# A minibinder on the helical face of TsaB

The binder covers a mostly helical surface of TsaB from Candidatus Berkelbacteria, the dimerization subunit of the tRNA threonylcarbamoyltransferase complex. This surface combines aliphatic side chains and threonines with a tryptophan, a few charged residues and neighboring loops.

Target sequence: MLLIIDTTNRECKVAIDDGHKIESEKWQWKGDTGTEVLKNIEKLLKKNQKALKDLKVILVNCGPGSFTGVRVGVTVANALGWSLDIPVIGYRDGELGKVLKKISKKRPTKFSSIALPYYRK

Starting binder, 65 residues: MSKEEEANDIAKLLVLIAKRIKPNASKKESASQLGKLFDAAVPDKKLSSEERKIYAEKFLYLLSQ

Structure prediction before any mutation:
């Protein structure tokens, strides 16, 4: 199951894709700490009868976007990926479809690299 | 929010997630890895060795709470 994190804009979104359907949670950024991102991930998983241990890959929008929003999203993704020993794959804003196509051909299985925020532009 | 307040929030967030998922991991090993994740979240400017030491000690402290 994939987790997708996008906190780069005022409307924040997290989503899961289990290969059959995509479910998401959205909320408005109000100077959130990463605890709001984590709360929404856990809410999404619980509503779908899933747990953090069911995650196999984390995708995170690395920007460009809000400095604070990008930083928080990347931090949550990397912390979850390291803690769960699963891959974290950063993508540039607008390139989610491209990265999804790439991983459908060859998916990494372990945490090996840290996603980095893109602050330029 | 100041840059120091944002850095503290990031450090606390890293510890929160690590404790929730890896509660039995070595605190010393966790603090080292969390330092690397923290460094990735800051601006492209590299932290000084003194700044890294301060945050490494902060991670050990927070992990012990």
């Amino acid at each position: 199951m994939l987790l997708i994190i996008d906190t780069t804009n005022r409307e924040c979104k997290v989503a899961i894709d289990d290969g059959h359907k995509i479910e998401s949670e959205k909320w408005q950024w109000k100077g959130d700490t990463g605890t709001e991102v984590l709360k929404n991930i856990e809410k999404l998983l619980k509503k779908n009868q899933k747990a953090l241990k069911d995650l196999k890959v984390i995708l995170v929008n690395c920007g460009p976007g809000s400095f604070t929003g990008v930083r928080v999203g990347v931090t949550v993704a990397n912390a979850l990926g390291w803690s769960l020993d699963i891959p974290v794959i950063g993508y540039r804003d607008g390139e989610l479809g491209k990265v999804l196509k790439k991983i459908s051909k060859k998916r990494p299985t372990k945490f090996s690299s840290i996603a980095l925020p893109y602050y330029r532009k | 929010m100041s840059k120091e307040e944002e850095a503290n929030d990031i450090a606390k967030l890293l510890v929160l997630i690590a404790k929730r998922i890896k509660p039995n991991a070595s605190k010393k090993e966790s603090a080292s890895q969390l330092g690397k994740l923290f460094d990735a979240a800051v601006p492209d400017k590299k932290l000084s060795s003194e700044e890294r030491k301060i945050y490494a000690e902060k991670f050990l402290y927070l992990l012990s709470q």

All structures and changes in binding described here come from computation, not from measurement. Each variant is compared with its parent, the best design up to that point, and its substitutions carry forward only if it becomes the new parent. Substitutions are always in the binder, and target residues are identified as such.

## Target T75, W82 and their surroundings

The first variant changes L to Q at position 14, in helix 1, where the leucine rests against target T75. Predicted affinity falls sharply. The variant cannot be placed on the target with confidence, so its contacts are unknown. A likely explanation is that a polar amide is costly to bury in the space a leucine fills.

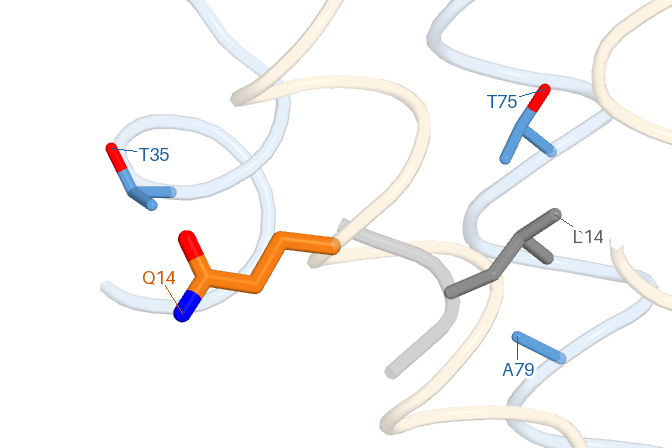
L to Q at position 14, overlaid on the parent's pose, with the old side chain gray, the new one orange and target T35, T75 and A79 blue. Throughout, dashed lines are the polar contacts of just the one model drawn; a bond that most other predictions lack is treated as absent in the text.

In helix 2, S to F at position 30 replaces a serine that only grazes target W82. The substitution is computed to be unfavorable. The phenylalanine does pack against the tryptophan, so added contact is not enough; its ring may be too bulky for the helix to sit comfortably there.

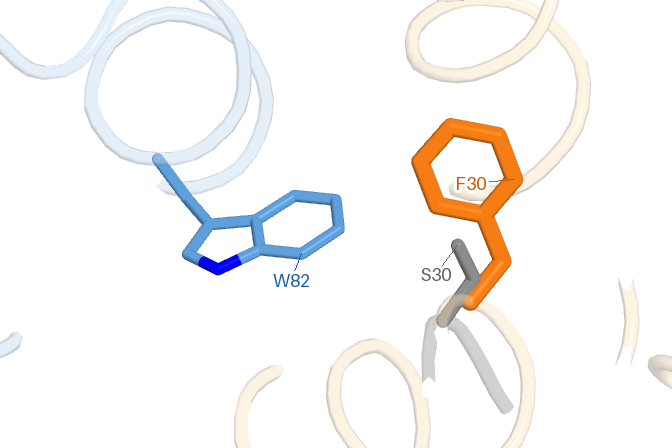
S to F at position 30, beside target W82.

The next variant combines I to V at position 21, S to A at position 30 and L to I at position 37. In the parent, I21 contacts target L52, S83 and L84, S30 brushes target W82, and L37 lies against target N78 and I114. Predicted affinity rises, and this becomes the parent. A30 now packs against target W82, V21 keeps target S83 and L84 but leaves L52, and I37 retains the leucine's partners. Binder I10 loses its contact with target T75. A small, helix-favoring alanine against the indole is a plausible benefit, but none of the substitutions can be credited alone.

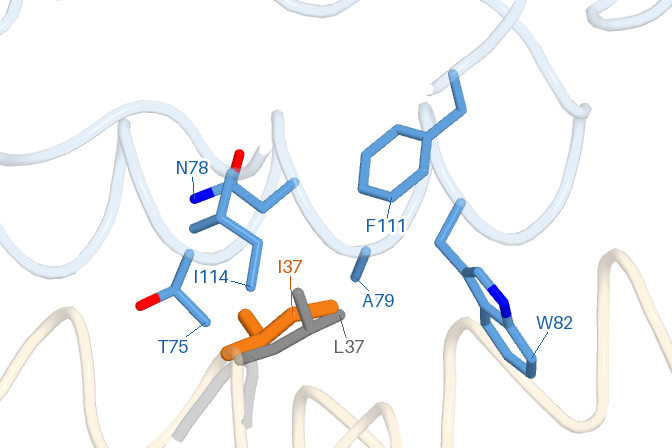
L to I at position 37, with target T75, N78, A79, W82, F111 and I114.

D to A at position 9 removes a helix 1 carboxylate that lies against target T33. Predicted affinity is essentially unchanged, and D9 stays. Alanine touches the same threonine, suggesting that this contact has little need for a charge.

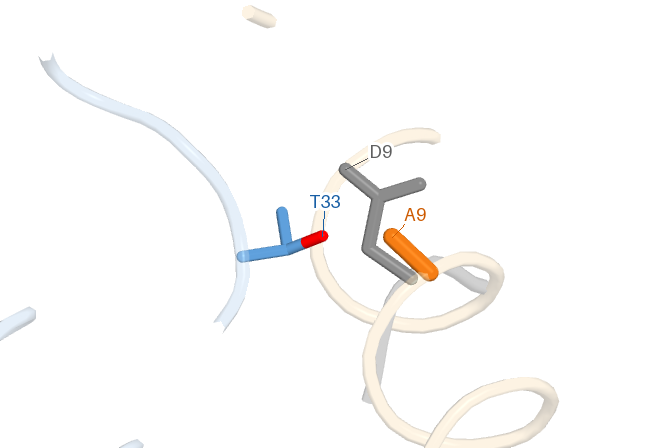
D to A at position 9, next to target T33.

F to I at position 59 alters a helix 3 residue that has no lasting contact with the target. This is computed to be favorable and is carried forward. The isoleucine makes no steady contact either, but binder I10 and L13 gain packing against target T75, while binder P43 loses target F67. The effect is presumably indirect, perhaps a change in how the binder's helices settle together.

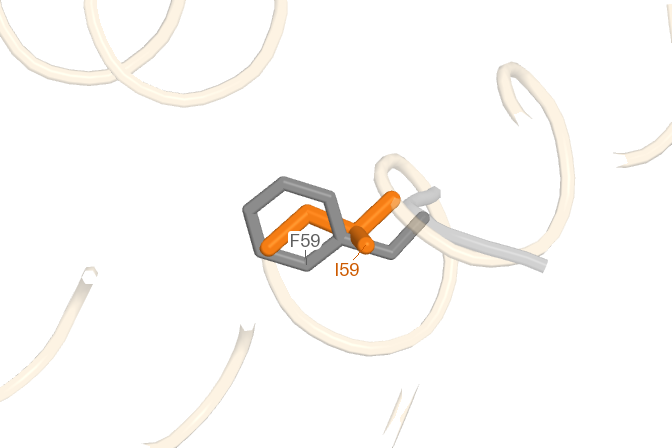
F to I at position 59, with no target residue near enough to show.

## The patch around target L80 and the adjoining rim

One variant makes I to W at position 17, Q to M at position 33 and I to V at position 37. I17 sits on target V76, A79 and L80, Q33 on target W82, and I37 on target N78 and I114. The combination is computed to be strongly unfavorable. No reliable bound arrangement emerges. Crowding by the tryptophan is a reasonable suspicion, although this variant cannot separate the three substitutions.

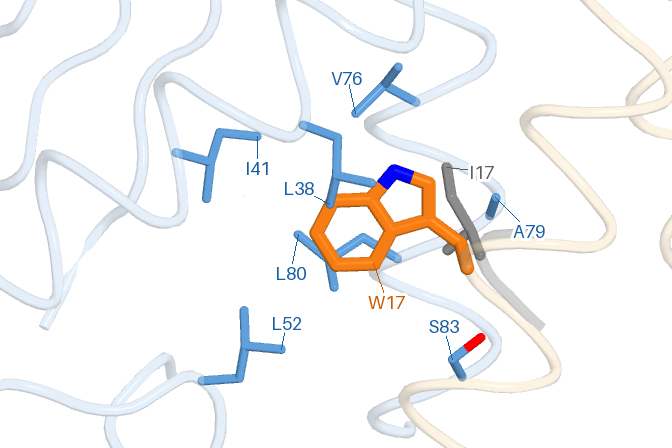
I to W at position 17, among target L38, I41, L52, V76, A79, L80 and S83.

A to L at position 30 enlarges the alanine that meets target W82. Predicted affinity falls steeply. Leucine still contacts the tryptophan, as phenylalanine does in the earlier variant. Both lose to a parent with a small residue here, which suggests that helix 2 approaches the indole too closely to accommodate much bulk.

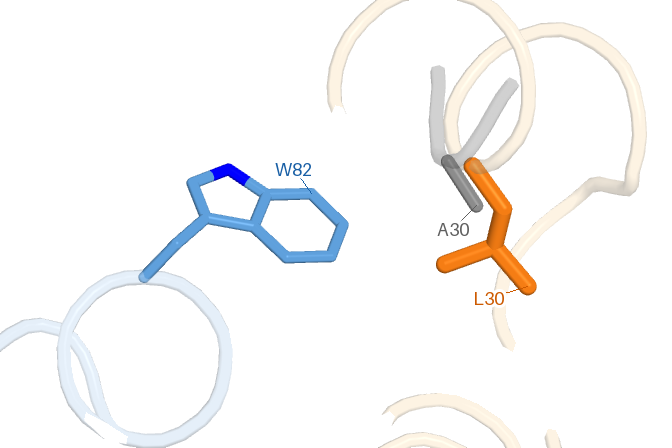
A to L at position 30, facing target W82.

In the loop after helix 1, K to Y at position 22 replaces a lysine lying along target W82 and S83. The result is a fall in predicted affinity. Tyrosine keeps both partners, so the contacts do not explain the loss; a flexible chain may simply fit this edge better than a rigid ring.

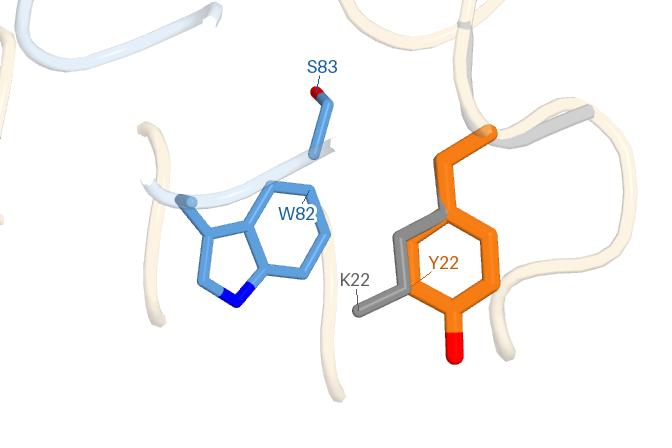
K to Y at position 22, with target W82 and S83.

K to R at position 36 exchanges a helix 2 lysine that just reaches target I114 for another positive residue. The substitution is computed to be neutral and is not kept. Arginine lies more fully against that isoleucine, but the extra contact appears to be worth little.

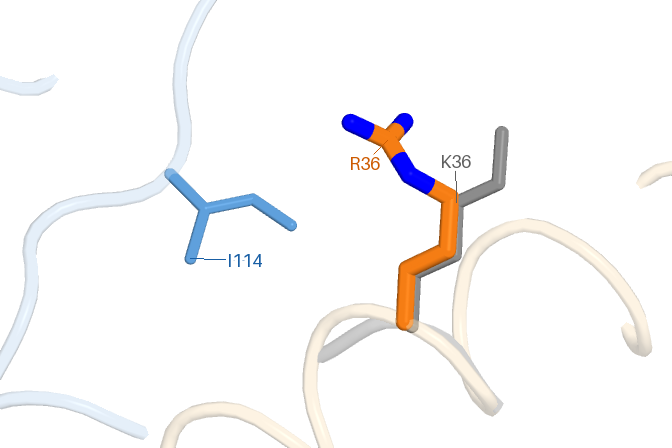
K to R at position 36, near target I114.

L to M at position 16, V to H at position 21 and K to T at position 22 are made together. Beforehand, L16 skims target T35, V21 packs against target S83 and L84, and K22 against target W82 and S83. Predicted affinity falls by a wide margin. M16 only brushes target T35 and L38, H21 makes glancing contact with target L52, L80 and S83, and T22 has no stable partner. Binder I17 gains target L38, and binder P23 gains target W82 and S83. These additions probably fail to replace the packing lost at positions 21 and 22, though the individual costs are unresolved.

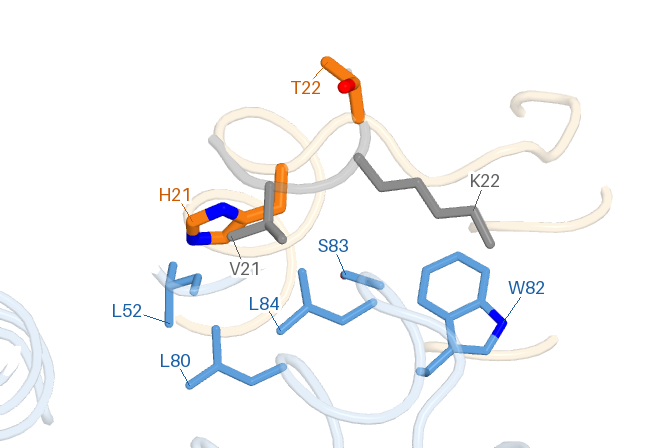
V to H at position 21 and K to T at position 22, with target L52, L80, W82, S83 and L84.

I to W at position 17 is then made alone, replacing the isoleucine on target V76, A79 and L80. It is computed to be highly unfavorable, and no dependable pose is found. This substitution is therefore sufficient for a loss like that of the earlier triple variant, whose other changes remain unjudged. The patch is hydrophobic, but it seems to lack room for an indole.

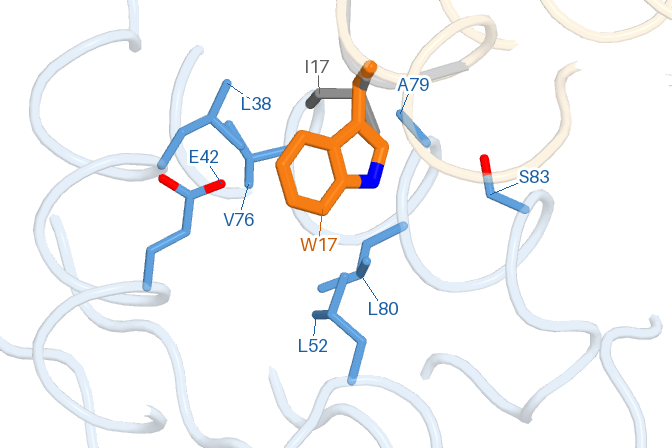
I to W at position 17, with target L38, E42, L52, V76, A79, L80 and S83.

## The region around target R71 and Y119

K to M at position 45 replaces a helix 2 lysine with no persistent target contact. Predicted affinity rises substantially, and the variant becomes the parent. M45 packs against target R71. Binder D44 gains a salt bridge to that arginine and contact with target Y119, while binder E6 gains packing on target T68. Methionine can lie along the aliphatic part of an arginine without repelling it, so removing the positive charge plausibly lets this whole region close up.

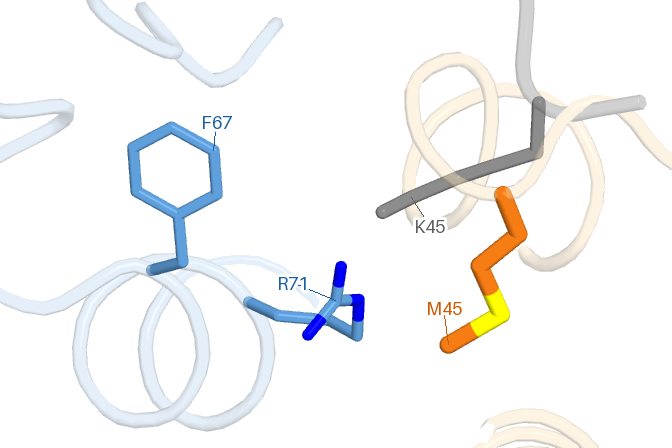
K to M at position 45, with target F67 and R71.

Another variant joins E to H at position 29, K to L at position 36 and A to V at position 41. E29 rests on target W82, K36 grazes target I114, and the backbone of A41 hydrogen-bonds to target R71 and Y119. Predicted affinity holds about level, so the parent stays. V41 preserves those bonds and adds packing on target R71 and V74. However, H29 only skims the tryptophan, L36 remains marginal, and binder E6 loses packing on target T68. Gains and losses may cancel, or each may be small.

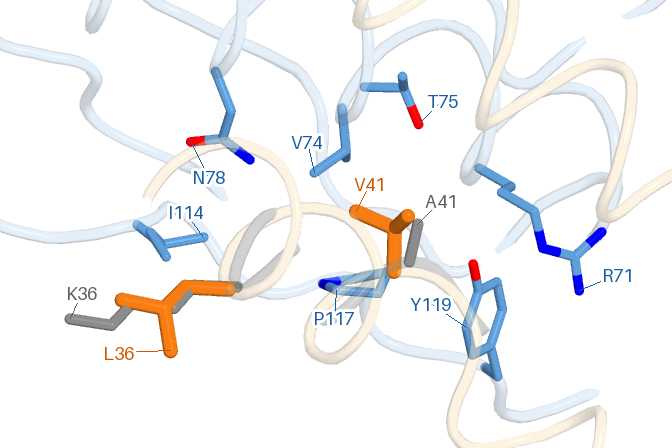
A to V at position 41 and K to L at position 36, with target R71, V74, T75, N78, I114, P117 and Y119.

I to N at position 10, L to V at position 14 and I to T at position 37 also come as a set. I10 lies against target R71 and T75, L14 against target T75, and I37 against target N78 and I114. Together they are computed to be very unfavorable. N10 hydrogen-bonds to both former partners and still packs on the threonine, V14 shifts to target A79, and T37 only lightly meets target T75 and N78. Target R71 gains a salt bridge to binder D9 but loses its bonds to binder A41 and D44, among other rearrangements. The new polar contacts apparently cannot repay the loss of hydrophobic bulk and the disturbed network.

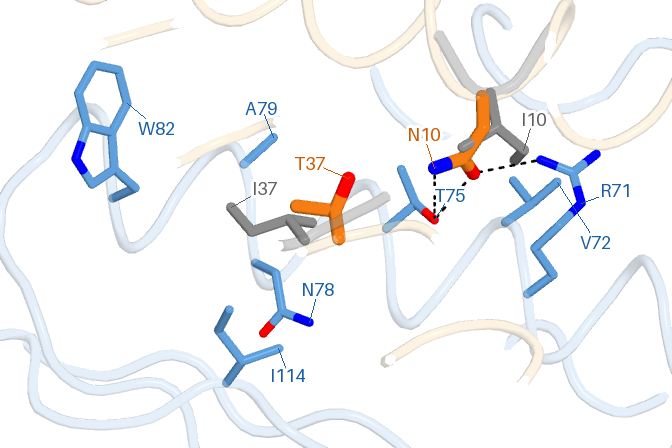
I to N at position 10 and I to T at position 37, with target R71, V72, T75, N78, A79, W82 and I114.

The following variant carries A to G at position 18, E to D at position 29 and A to L at position 41. A18 lightly touches target W82 and S83, E29 leans on target W82, and A41 makes its backbone bonds to target R71 and Y119. Here predicted affinity falls. L41 packs on target T75 and P117 and keeps the bond to Y119, but not the one to R71. G18 and D29 make only faint contact. Binder L14 and A40 gain packing, while binder E6, I10 and P43 lose some. Leucine may wedge this region apart and glycine may weaken helix 1, but neither effect is isolated.

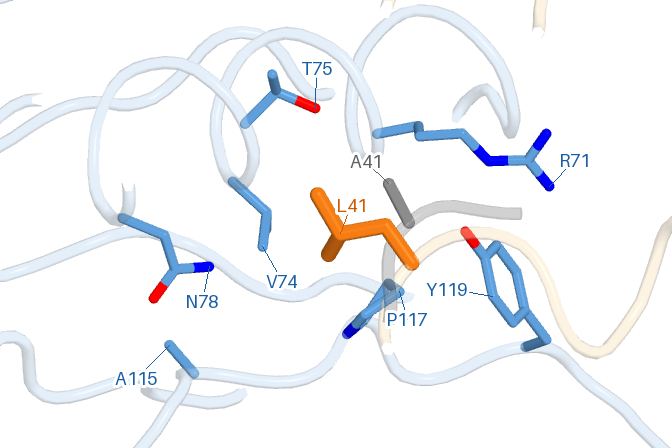
A to L at position 41, with target R71, V74, T75, N78, A115, P117 and Y119.

## The edges at target W82 and T68

A to V at position 18 enlarges the alanine that brushes target W82 and S83. Little happens to predicted affinity, and the alanine is retained. Valine packs against the tryptophan while binder L34 loses its own contact with it, so the substitution seems to trade one contact for another.

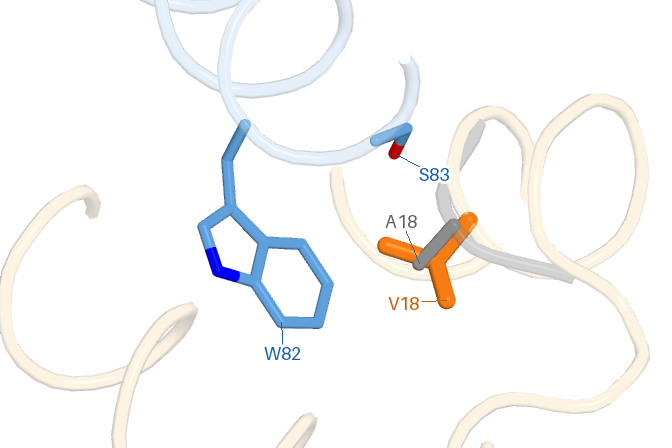
A to V at position 18, beside target W82 and S83.

E to D at position 6 shortens a glutamate that packs against and hydrogen-bonds to target T68 while forming a salt bridge with target R71. This is computed to be unfavorable. Aspartate keeps only the salt bridge. Since the charge is the same, glutamate's extra methylene probably supplies the reach needed to engage both partners.

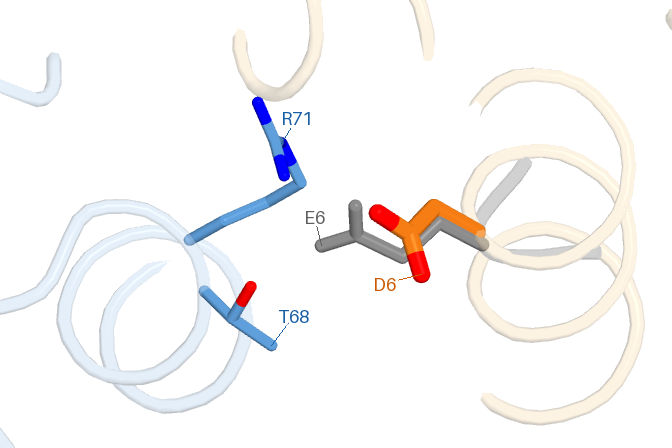
E to D at position 6, with target T68 and R71.

E to Y at position 29 puts an aromatic ring in place of the glutamate on target W82. Predicted affinity stays much the same, and the substitution is not adopted. Tyrosine also packs against the indole, apparently with no advantage over glutamate.

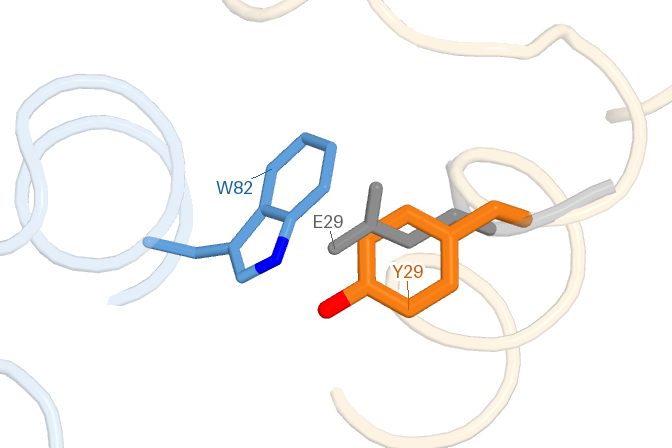
E to Y at position 29, against target W82.

## The whole interface

The best design overall is the variant that introduces M45. It carries I to V at position 21, S to A at position 30, L to I at position 37, K to M at position 45 and F to I at position 59. Its predicted affinity is far above that of the starting binder, and its interface is modelled with confidence.

Final sequence: MSKEEEANDIAKLLVLIAKRVKPNASKKEAASQLGKIFDAAVPDMKLSSEERKIYAEKILYLLSQ

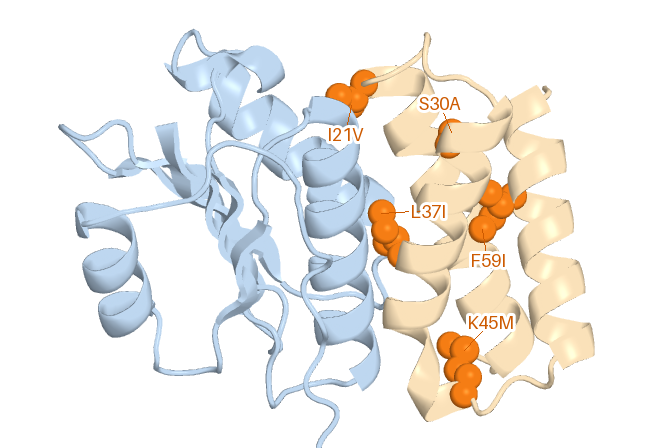
The final complex, with the target pale blue, the binder pale orange and side chains that differ from the start shown as orange spheres.

The predictions favor an aliphatic stripe on helix 1, with binder I10, L13, L14 and I17 covering target T75, V76, A79 and L80. Binder V21 extends it to target S83 and L84, I37 covers target N78 and I114, and R20 adds a salt bridge to target E42. Around target W82, they favor a small residue at position 30 and lysine at position 22.

Target R71 is best served in these models by the long acidic side chain of E6, a second carboxylate at D44, the backbone of A41 and an uncharged methionine at position 45. Away from the interface, isoleucine is preferred to phenylalanine at position 59. Positions 9, 29 and 36 appear more tolerant.

The predictions argue against glutamine at position 14, tryptophan at 17, tyrosine at 22, bulk at 30, a shorter acid at 6 and lysine at 45. Polar residues at positions 10, 21 and 37 and leucine at 41 also call for caution, though that evidence comes only from combined substitutions.